# A minibinder against a Sporichthya DUF3806 domain

The binder covers a mostly helical surface of a DUF3806 domain-containing protein from Sporichthya, where hydrophobic side chains lie among charged residues and loops. All structures and outcomes here are computed predictions, with nothing measured experimentally.

Target sequence: MRAFTRGLFRQAPSEADTADAMRALAEVFMRGAEGFAWDGADVARLDEVCDQYLIPGQRTMSTRQALSARMGAYVGELLVRNAGGRWVYDEACRSAAVELPSGHRVFPAERVAQRIAVGHHYSVAEFYRATLAGDLLSYPHRQAG

Starting binder, 63 residues: MPFFKSLLRLLNDGSLSDFEVARIFYFELRRIFEEIRRRRGDKNPDGFDPFLEIFNFDPDDLQ

A model of the two together, with the target as the first chain:
């Protein structure tokens, strides 16, 4: 059997479905990751988790994807709460994004995936700080695609 | 439900494989989506799950 059925499901998830799923996943992360609050200061602790447990090159794609989905949901939900963002499904990237009030879209799960796969050059805390400050307009790397 | 850091510790000491952890996370995702559908009153699961598109996760990759 083919491993993919994408051709059968062409409709994108609605904004409401995307927000519900990402919020639920962020809440599951929070329940399982003791010591994390709904506080942007805790984003740096994700970099610490990566440093301590997730050395680049050790995890399969499926495991990295599963981990980045959870951590990315947490970061994205913080952007919703603290930066006025909203969850959207980005059809071009086929993934959930946070759209900021400026209209700019960021991809927290992808950033965490890069942090896990590559290392501290892709700091999650720096991504969060830069997004809050609007500095991503100076570094348009993912949207150029 | 396993604690996140506990799963990472078990991965690192070899008690769980990457495959086992990916399956644990996949079934957790399915339970989350079933709960969302239950709250909405959606009772027609025809095997299609639009939420899998959000996470871009193919359960067949675990077989």
């Amino acid at each position: 059997m083919r491993a993919f059925t994408r051709g059968l499901f062409r409709q994108a998830p609605s904004e409401a479905d995307t927000a519900d799923a990402m919020r639920a996943l962020a809440e599951v992360f929070m329940r399982g990751a003791e010591g994390f609050a709904w506080d942007g200061a805790d984003v740096a602790r994700l970099d610490e988790v990566c440093d301590q447990y997730l050395i680049p090159g050790q995890r399969t794609m499926s495991t990295r994807q599963a981990l980045s989905a959870r951590m990315g949901a947490y970061v994205g939900e913080l952007l919703v709460r603290n930066a006025g963002g909203r969850w959207v499904y980005d059809e071009a990237c086929r993934s959930a994004a946070v759209e900021l009030p400026s209209g700019h879209r960021v991809f927290p799960a992808e950033r965490v995936a890069q942090r896990i796969a590559v290392g501290h050059h892709y700091s999650v805390a720096e991504f969060y700080r830069a997004t809050l400050a609007g500095d991503l307009l100076s570094y348009p790397h993912r949207q150029a695609g | 439900m396993p604690f996140f850091k506990s799963l990472l510790r078990l991965l690192n000491d070899g008690s769980l494989s990457d495959f086992e952890v990916a399956r644990i996370f996949y079934f957790e995702l399915r339970r989350i989506f079933e709960e969302i559908r239950r709250r909405r009153g959606d009772k027609n699961p025809d095997g299609f799950d639009p939420f899998l598109e959000i996470f871009n996760f193919d359960p067949d990759d675990l077989q």

Every mutation is in the binder, and each mutant is compared with the parent, the best design up to that point.

## Helix 2 and the end of helix 1

The prediction for arginine 39 to lysine is that binding is flat. Neither side chain makes a lasting contact from this helix 2 position, and both are positive. Binder Glu53 gains a salt bridge to target Arg6, to no evident benefit, and the parent stays.

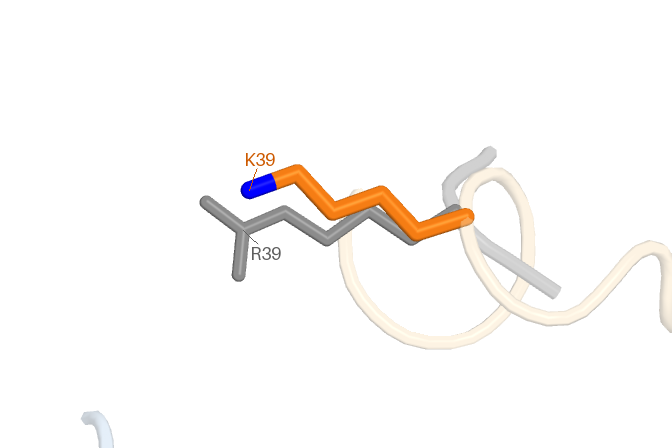
Arginine 39 to lysine, with no target residue near enough to draw; close-ups show the old side chain in gray, the new in orange and target residues in blue. Here and below, any dashes link polar atoms that lie close in one sampled model; the discussion ignores those that don't recur across predictions.

The binder with isoleucine 32 to valine is a comparable predicted hit to the parent. Isoleucine rests on target Val28, whereas valine, one carbon smaller, only grazes Ala24 and Val28. A little lost packing seems tolerable here, but the mutation is not kept.

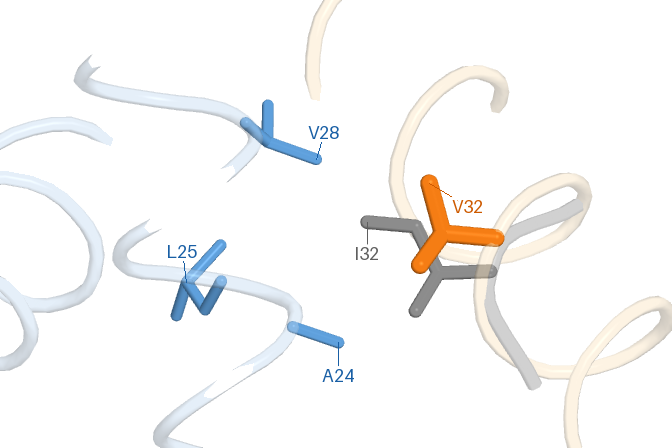
Isoleucine 32 to valine, with target Ala24, Leu25 and Val28.

When asparagine 12 to alanine goes into the binder, predicted affinity rises. Alanine, in helix 1, gives up a hydrogen bond to the backbone of target Tyr53 but still lies against that residue, as binder Arg9 now does too. Binder Lys5 is also no longer close to the like charge of target Arg45. These adjustments, or alanine's preference for helices, may outweigh the lost bond. This mutant becomes the parent.

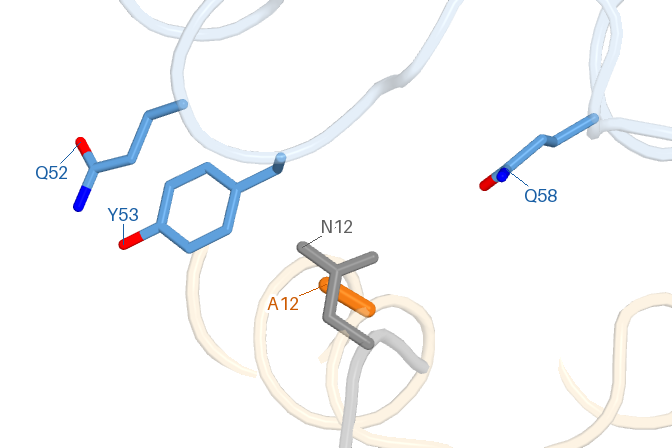
Asparagine 12 to alanine, with target Gln52, Tyr53 and Gln58.

## Helix 2 and the target's charged patches

Carrying phenylalanine 25 to aspartate and phenylalanine 33 to leucine, the modelled complex appears far less stable than the parent, and no reliable pose emerges. Phe25 lies against target Ala66, Leu67 and Arg70, while Phe33 only brushes Ala21. A short, charged side chain may suit the former site poorly, or losing Phe33 may disturb the binder's fold. Neither mutation can be blamed alone, and both are dropped.

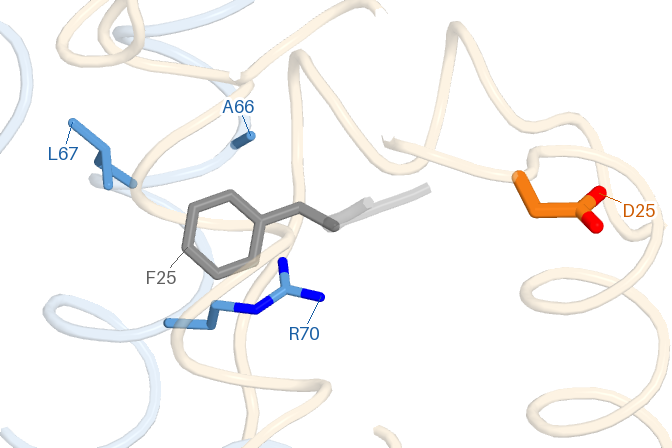
Phenylalanine 25 to aspartate, laid onto the parent's pose, with target Ala66, Leu67 and Arg70.

Predicted affinity for the mutant with arginine 9 to glutamate and arginine 40 to serine drops steeply, with no dependable placement on the target. In the parent, Arg9 leans on target Tyr53 and Arg40 forms salt bridges with Asp17 and Asp20. Serine cannot supply that charge, though the glutamate may also contribute to the loss. The pair is discarded.

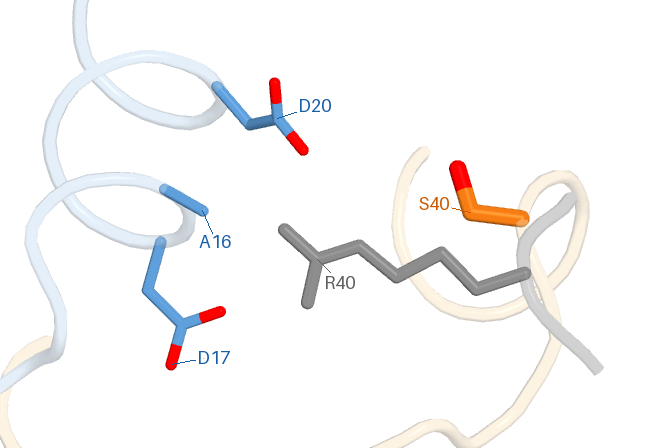
Arginine 40 to serine, laid onto the parent's pose, with target Ala16, Asp17 and Asp20.

Bearing arginine 40 to aspartate alone, the binder is expected to bind much less strongly. It too has no trustworthy pose. The mutation puts a negative charge where arginine pairs with target Asp17 and Asp20, so attraction probably turns to repulsion. Arg40 stays.

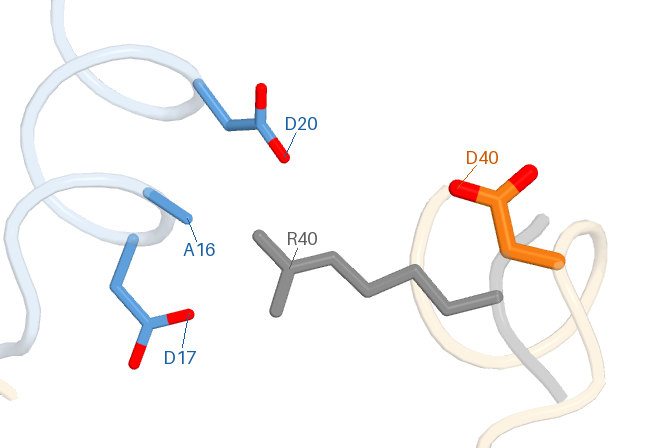
Arginine 40 to aspartate, laid onto the parent's pose, with target Ala16, Asp17 and Asp20.

For aspartate 18 to leucine with proline 50 to isoleucine, the call is that predicted binding is sharply down, with the pose left uncertain. Asp18 makes a salt bridge to target Arg59 and hydrogen bonds to Thr60 and Thr63, while Pro50, in helix 3, scarcely reaches Pro13. Leucine's side chain cannot make polar bonds, which is a plausible cause, but the isoleucine is not tested separately. Neither is kept.

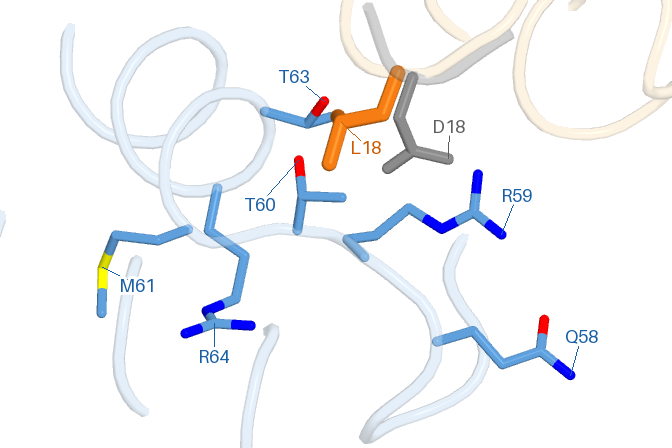
Aspartate 18 to leucine, laid onto the parent's pose, with target Arg59, Thr60, Thr63 and their neighbors.

## Helix 3 and the surface around target Arg70

The binder with proline 50 to threonine is a much stronger predicted hit than the parent. Threonine settles against target Pro13, which proline only skims. Elsewhere, binder Phe3 gains contact with target Gly32, Phe25 trades Leu67 and its backbone bond to Arg70 for Leu25 and Ala69, and Ala12 leaves Tyr53. Removing proline's rigid ring may let helix 3 seat better, with effects across the interface. This mutant is the new parent.

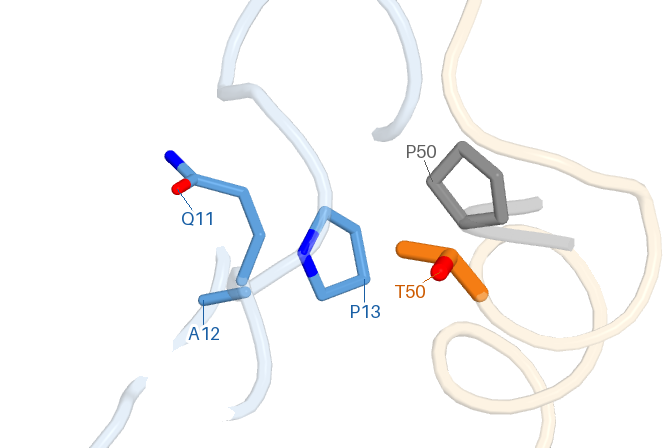
Proline 50 to threonine, with target Gln11, Ala12 and Pro13.

With leucine 11 to isoleucine and phenylalanine 25 to glutamine in the binder, predicted affinity rises. Ile11 keeps leucine's contact with target Arg59, adds a backbone hydrogen bond to it, and reaches Thr63 and Leu67. Gln25 gives up much of the ring's packing but stays on target Ala66 and hydrogen-bonds to Arg70. Binder Asp18 loses its salt bridge and some hydrogen bonds, so those appear dispensable here. Either mutation could account for the gain, and both carry forward.

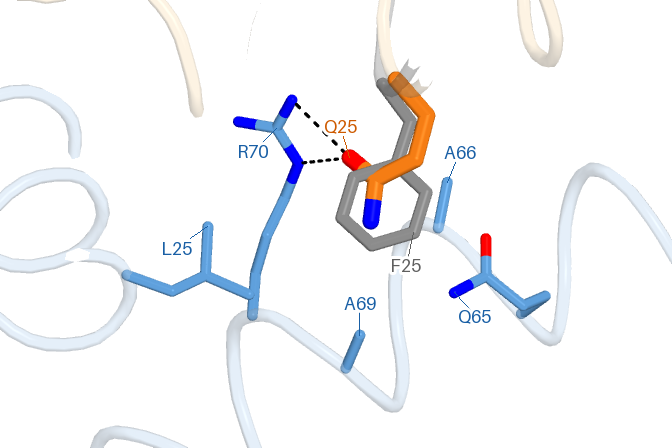
Phenylalanine 25 to glutamine, with target Leu25, Gln65, Ala66, Ala69 and Arg70.

Carrying glutamine 25 to arginine, the modelled complex appears less stable than the parent. Arginine still touches target Ala66 but loses the hydrogen bond to Arg70, which pairs with binder Glu28 instead. Unlike glutamine, arginine's side chain cannot accept that bond, and its positive charge is probably unwelcome there. Gln25 remains.

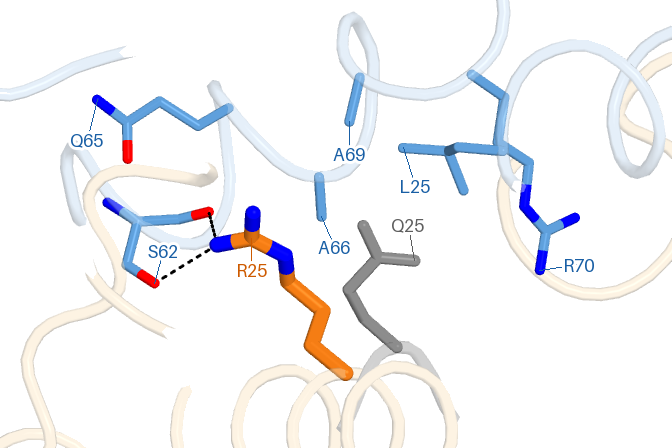
Glutamine 25 to arginine, with target Ala66, Arg70 and nearby residues.

Predicted affinity for the mutant with arginine 40 to asparagine and phenylalanine 55 to tyrosine goes far down. The pose shifts, and Asn40 offers a hydrogen bond to target Asp20 in place of the salt bridges. Tyr55 keeps target Met22, Leu25 and Ala69 and hydrogen-bonds to the Ala96 backbone, but loses Ala21 and the backbone bond to Gln65. The lost charge fits the earlier results at position 40, although tyrosine's share is unknown. Both are rejected.

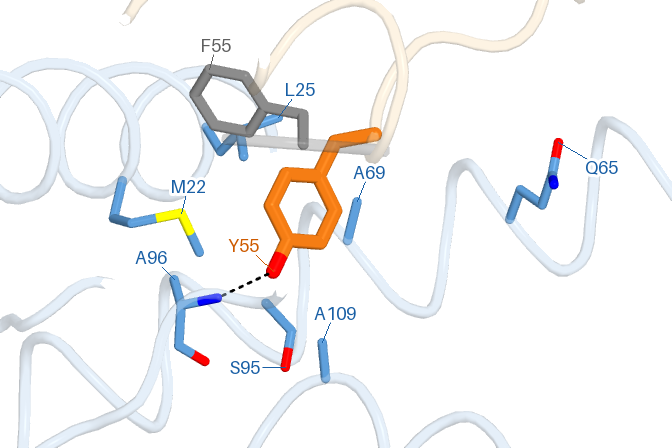
Phenylalanine 55 to tyrosine, with target Met22, Leu25, Gln65, Ala69 and Ala96 among the residues drawn.

Bearing phenylalanine 51 to valine, the binder is predicted to bind less strongly. Valine touches target Leu25 as well as phenylalanine's partner Ala21, but the pose moves. Binder Leu8 and Ile11 both leave target Leu67, while Asp18 regains its salt bridge to Arg59. The larger ring may help hold the binder in an orientation that seats helix 1. The parent is unchanged.

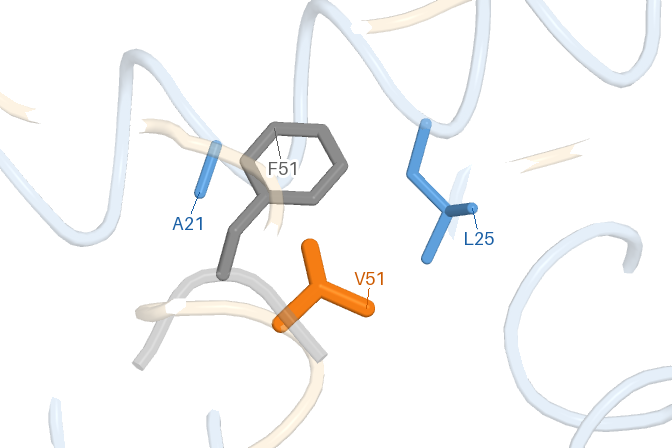
Phenylalanine 51 to valine, with the parent laid onto the new pose beside target Ala21 and Leu25.

The prediction for glutamine 25 to methionine is that binding is down by a wide margin. Methionine lies against target Ala66, Leu67 and Arg70, with a backbone hydrogen bond to Arg70. However, the binder shifts, and Ile11 comes away from target Thr63 and Leu67. As with arginine, the result suggests that glutamine's neutral amide suits this parent better, and it is retained.

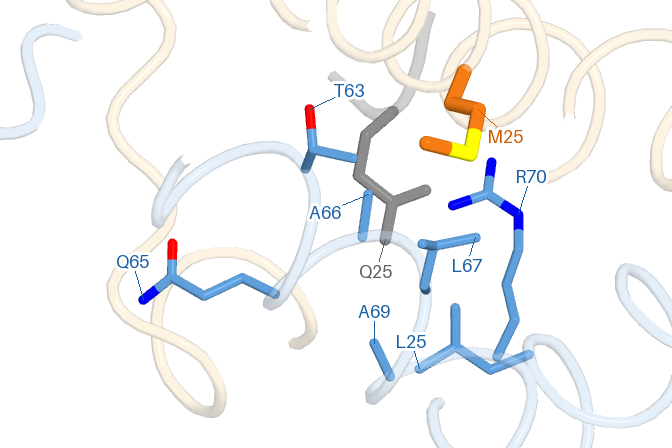
Glutamine 25 to methionine, with target Ala66, Leu67, Arg70 and surrounding residues.

The binder with alanine 22 to arginine and phenylalanine 51 to histidine is a far weaker predicted hit. Position 22, in helix 2, only grazes target Ser62 with either side chain. His51 leaves target Ala21 for Pro13 in an altered pose, where binder Thr50 and Glu53 lose Pro13 and Leu8 loses Tyr53. Like valine, histidine may be a poor substitute for the large nonpolar ring, but the arginine could also matter. Neither is adopted.

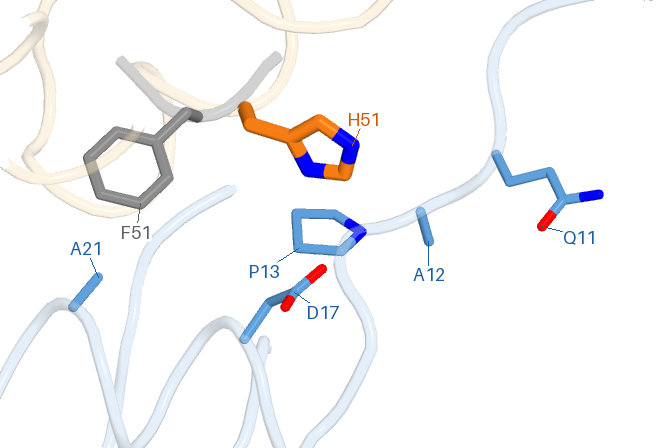
Phenylalanine 51 to histidine, with target Pro13, Asp17, Ala21 and neighboring residues.

## The N-terminus and the contact with target Val28

When phenylalanine 3 to threonine and lysine 5 to aspartate enter the binder, predicted affinity rises. Thr3, in the opening loop, sits against target Gly32, which the ring hardly touches in the parent. Asp5, in helix 1, keeps the backbone hydrogen bond to Gly32, adds contact with Ala33 and hydrogen-bonds to the Glu34 backbone. Shorter polar residues may fit this stretch more closely, though their contributions cannot be separated. This mutant becomes the parent.

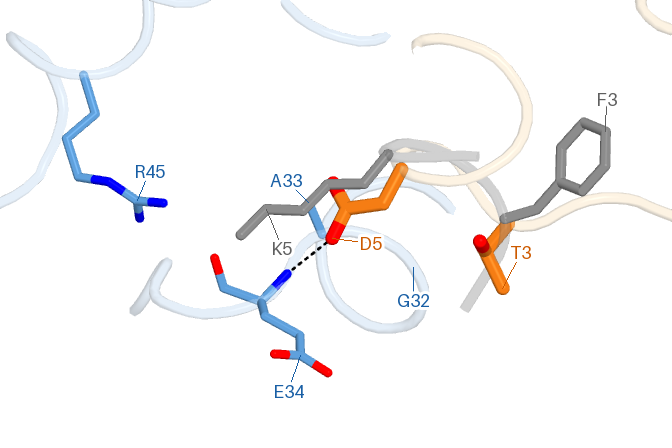
Lysine 5 to aspartate and phenylalanine 3 to threonine, with target Gly32, Ala33, Glu34 and Arg45.

Carrying glutamate 28 to tyrosine, the complex is predicted to be far less stable, and no convincing pose is found. Glu28 lies against target Val28 and in some earlier models pairs with Arg70. The ring may be too bulky or the charge may be missed, but the contacts do not settle which. Glu28 stays.

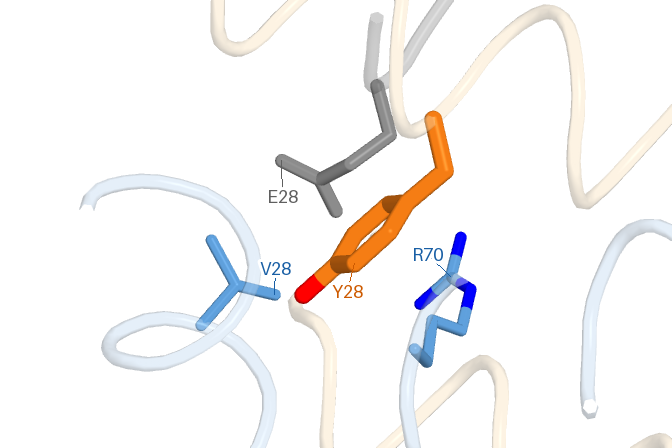
Glutamate 28 to tyrosine, laid onto the parent's pose, with target Val28 and Arg70.

## What this target wants

The best design differs from the start by Thr3, Asp5, Ile11, Ala12, Gln25 and Thr50. It is predicted to bind far better, with a confidently modelled interface.

Final binder: MPTFDSLLRLIADGSLSDFEVARIQYFELRRIFEEIRRRRGDKNPDGFDTFLEIFNFDPDDLQ

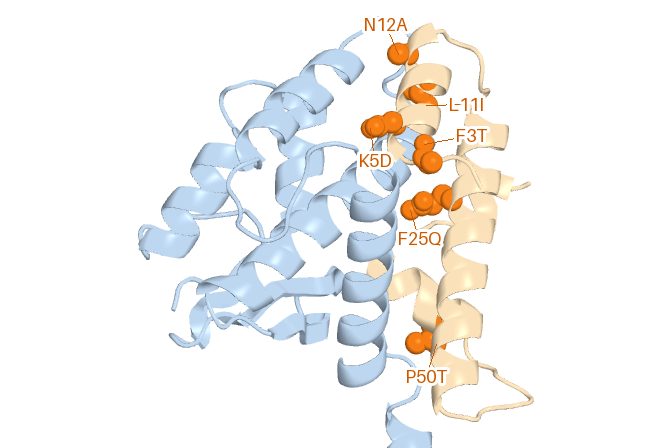
The whole final complex, with the target in pale blue, the binder in pale orange and side chains that differ from the start as orange spheres.

The predictions favor hydrophobic packing at both ends of the site. Binder Phe4, Leu8 and Ile11 gather around target Leu67, while Phe51, Ile54 and Phe55 cover Ala21 and, between them, Met22 and Leu25. Phe4, Leu8 and Ile54 are never mutated, so their importance is inferred from contacts alone.

Among polar contacts, the models favor a positive Arg40 facing target Asp17 and Asp20, and a neutral hydrogen-bond acceptor, Gln25, facing Arg70. They also favor threonine at 50 against target Pro13, alanine at 12, and Thr3 with Asp5 along target Gly32 to Glu34. Asp18 and Glu28 are safest kept, while conservative changes at 32 and 39 make little predicted difference.

The predictions argue against removing the positive charge at 40, putting arginine or methionine at 25, shrinking Phe51 or placing tyrosine at 28. They also discourage judging a mutation by its own contacts, since Val51 and Met25 each add packing locally while helix 1 loses contact with the target.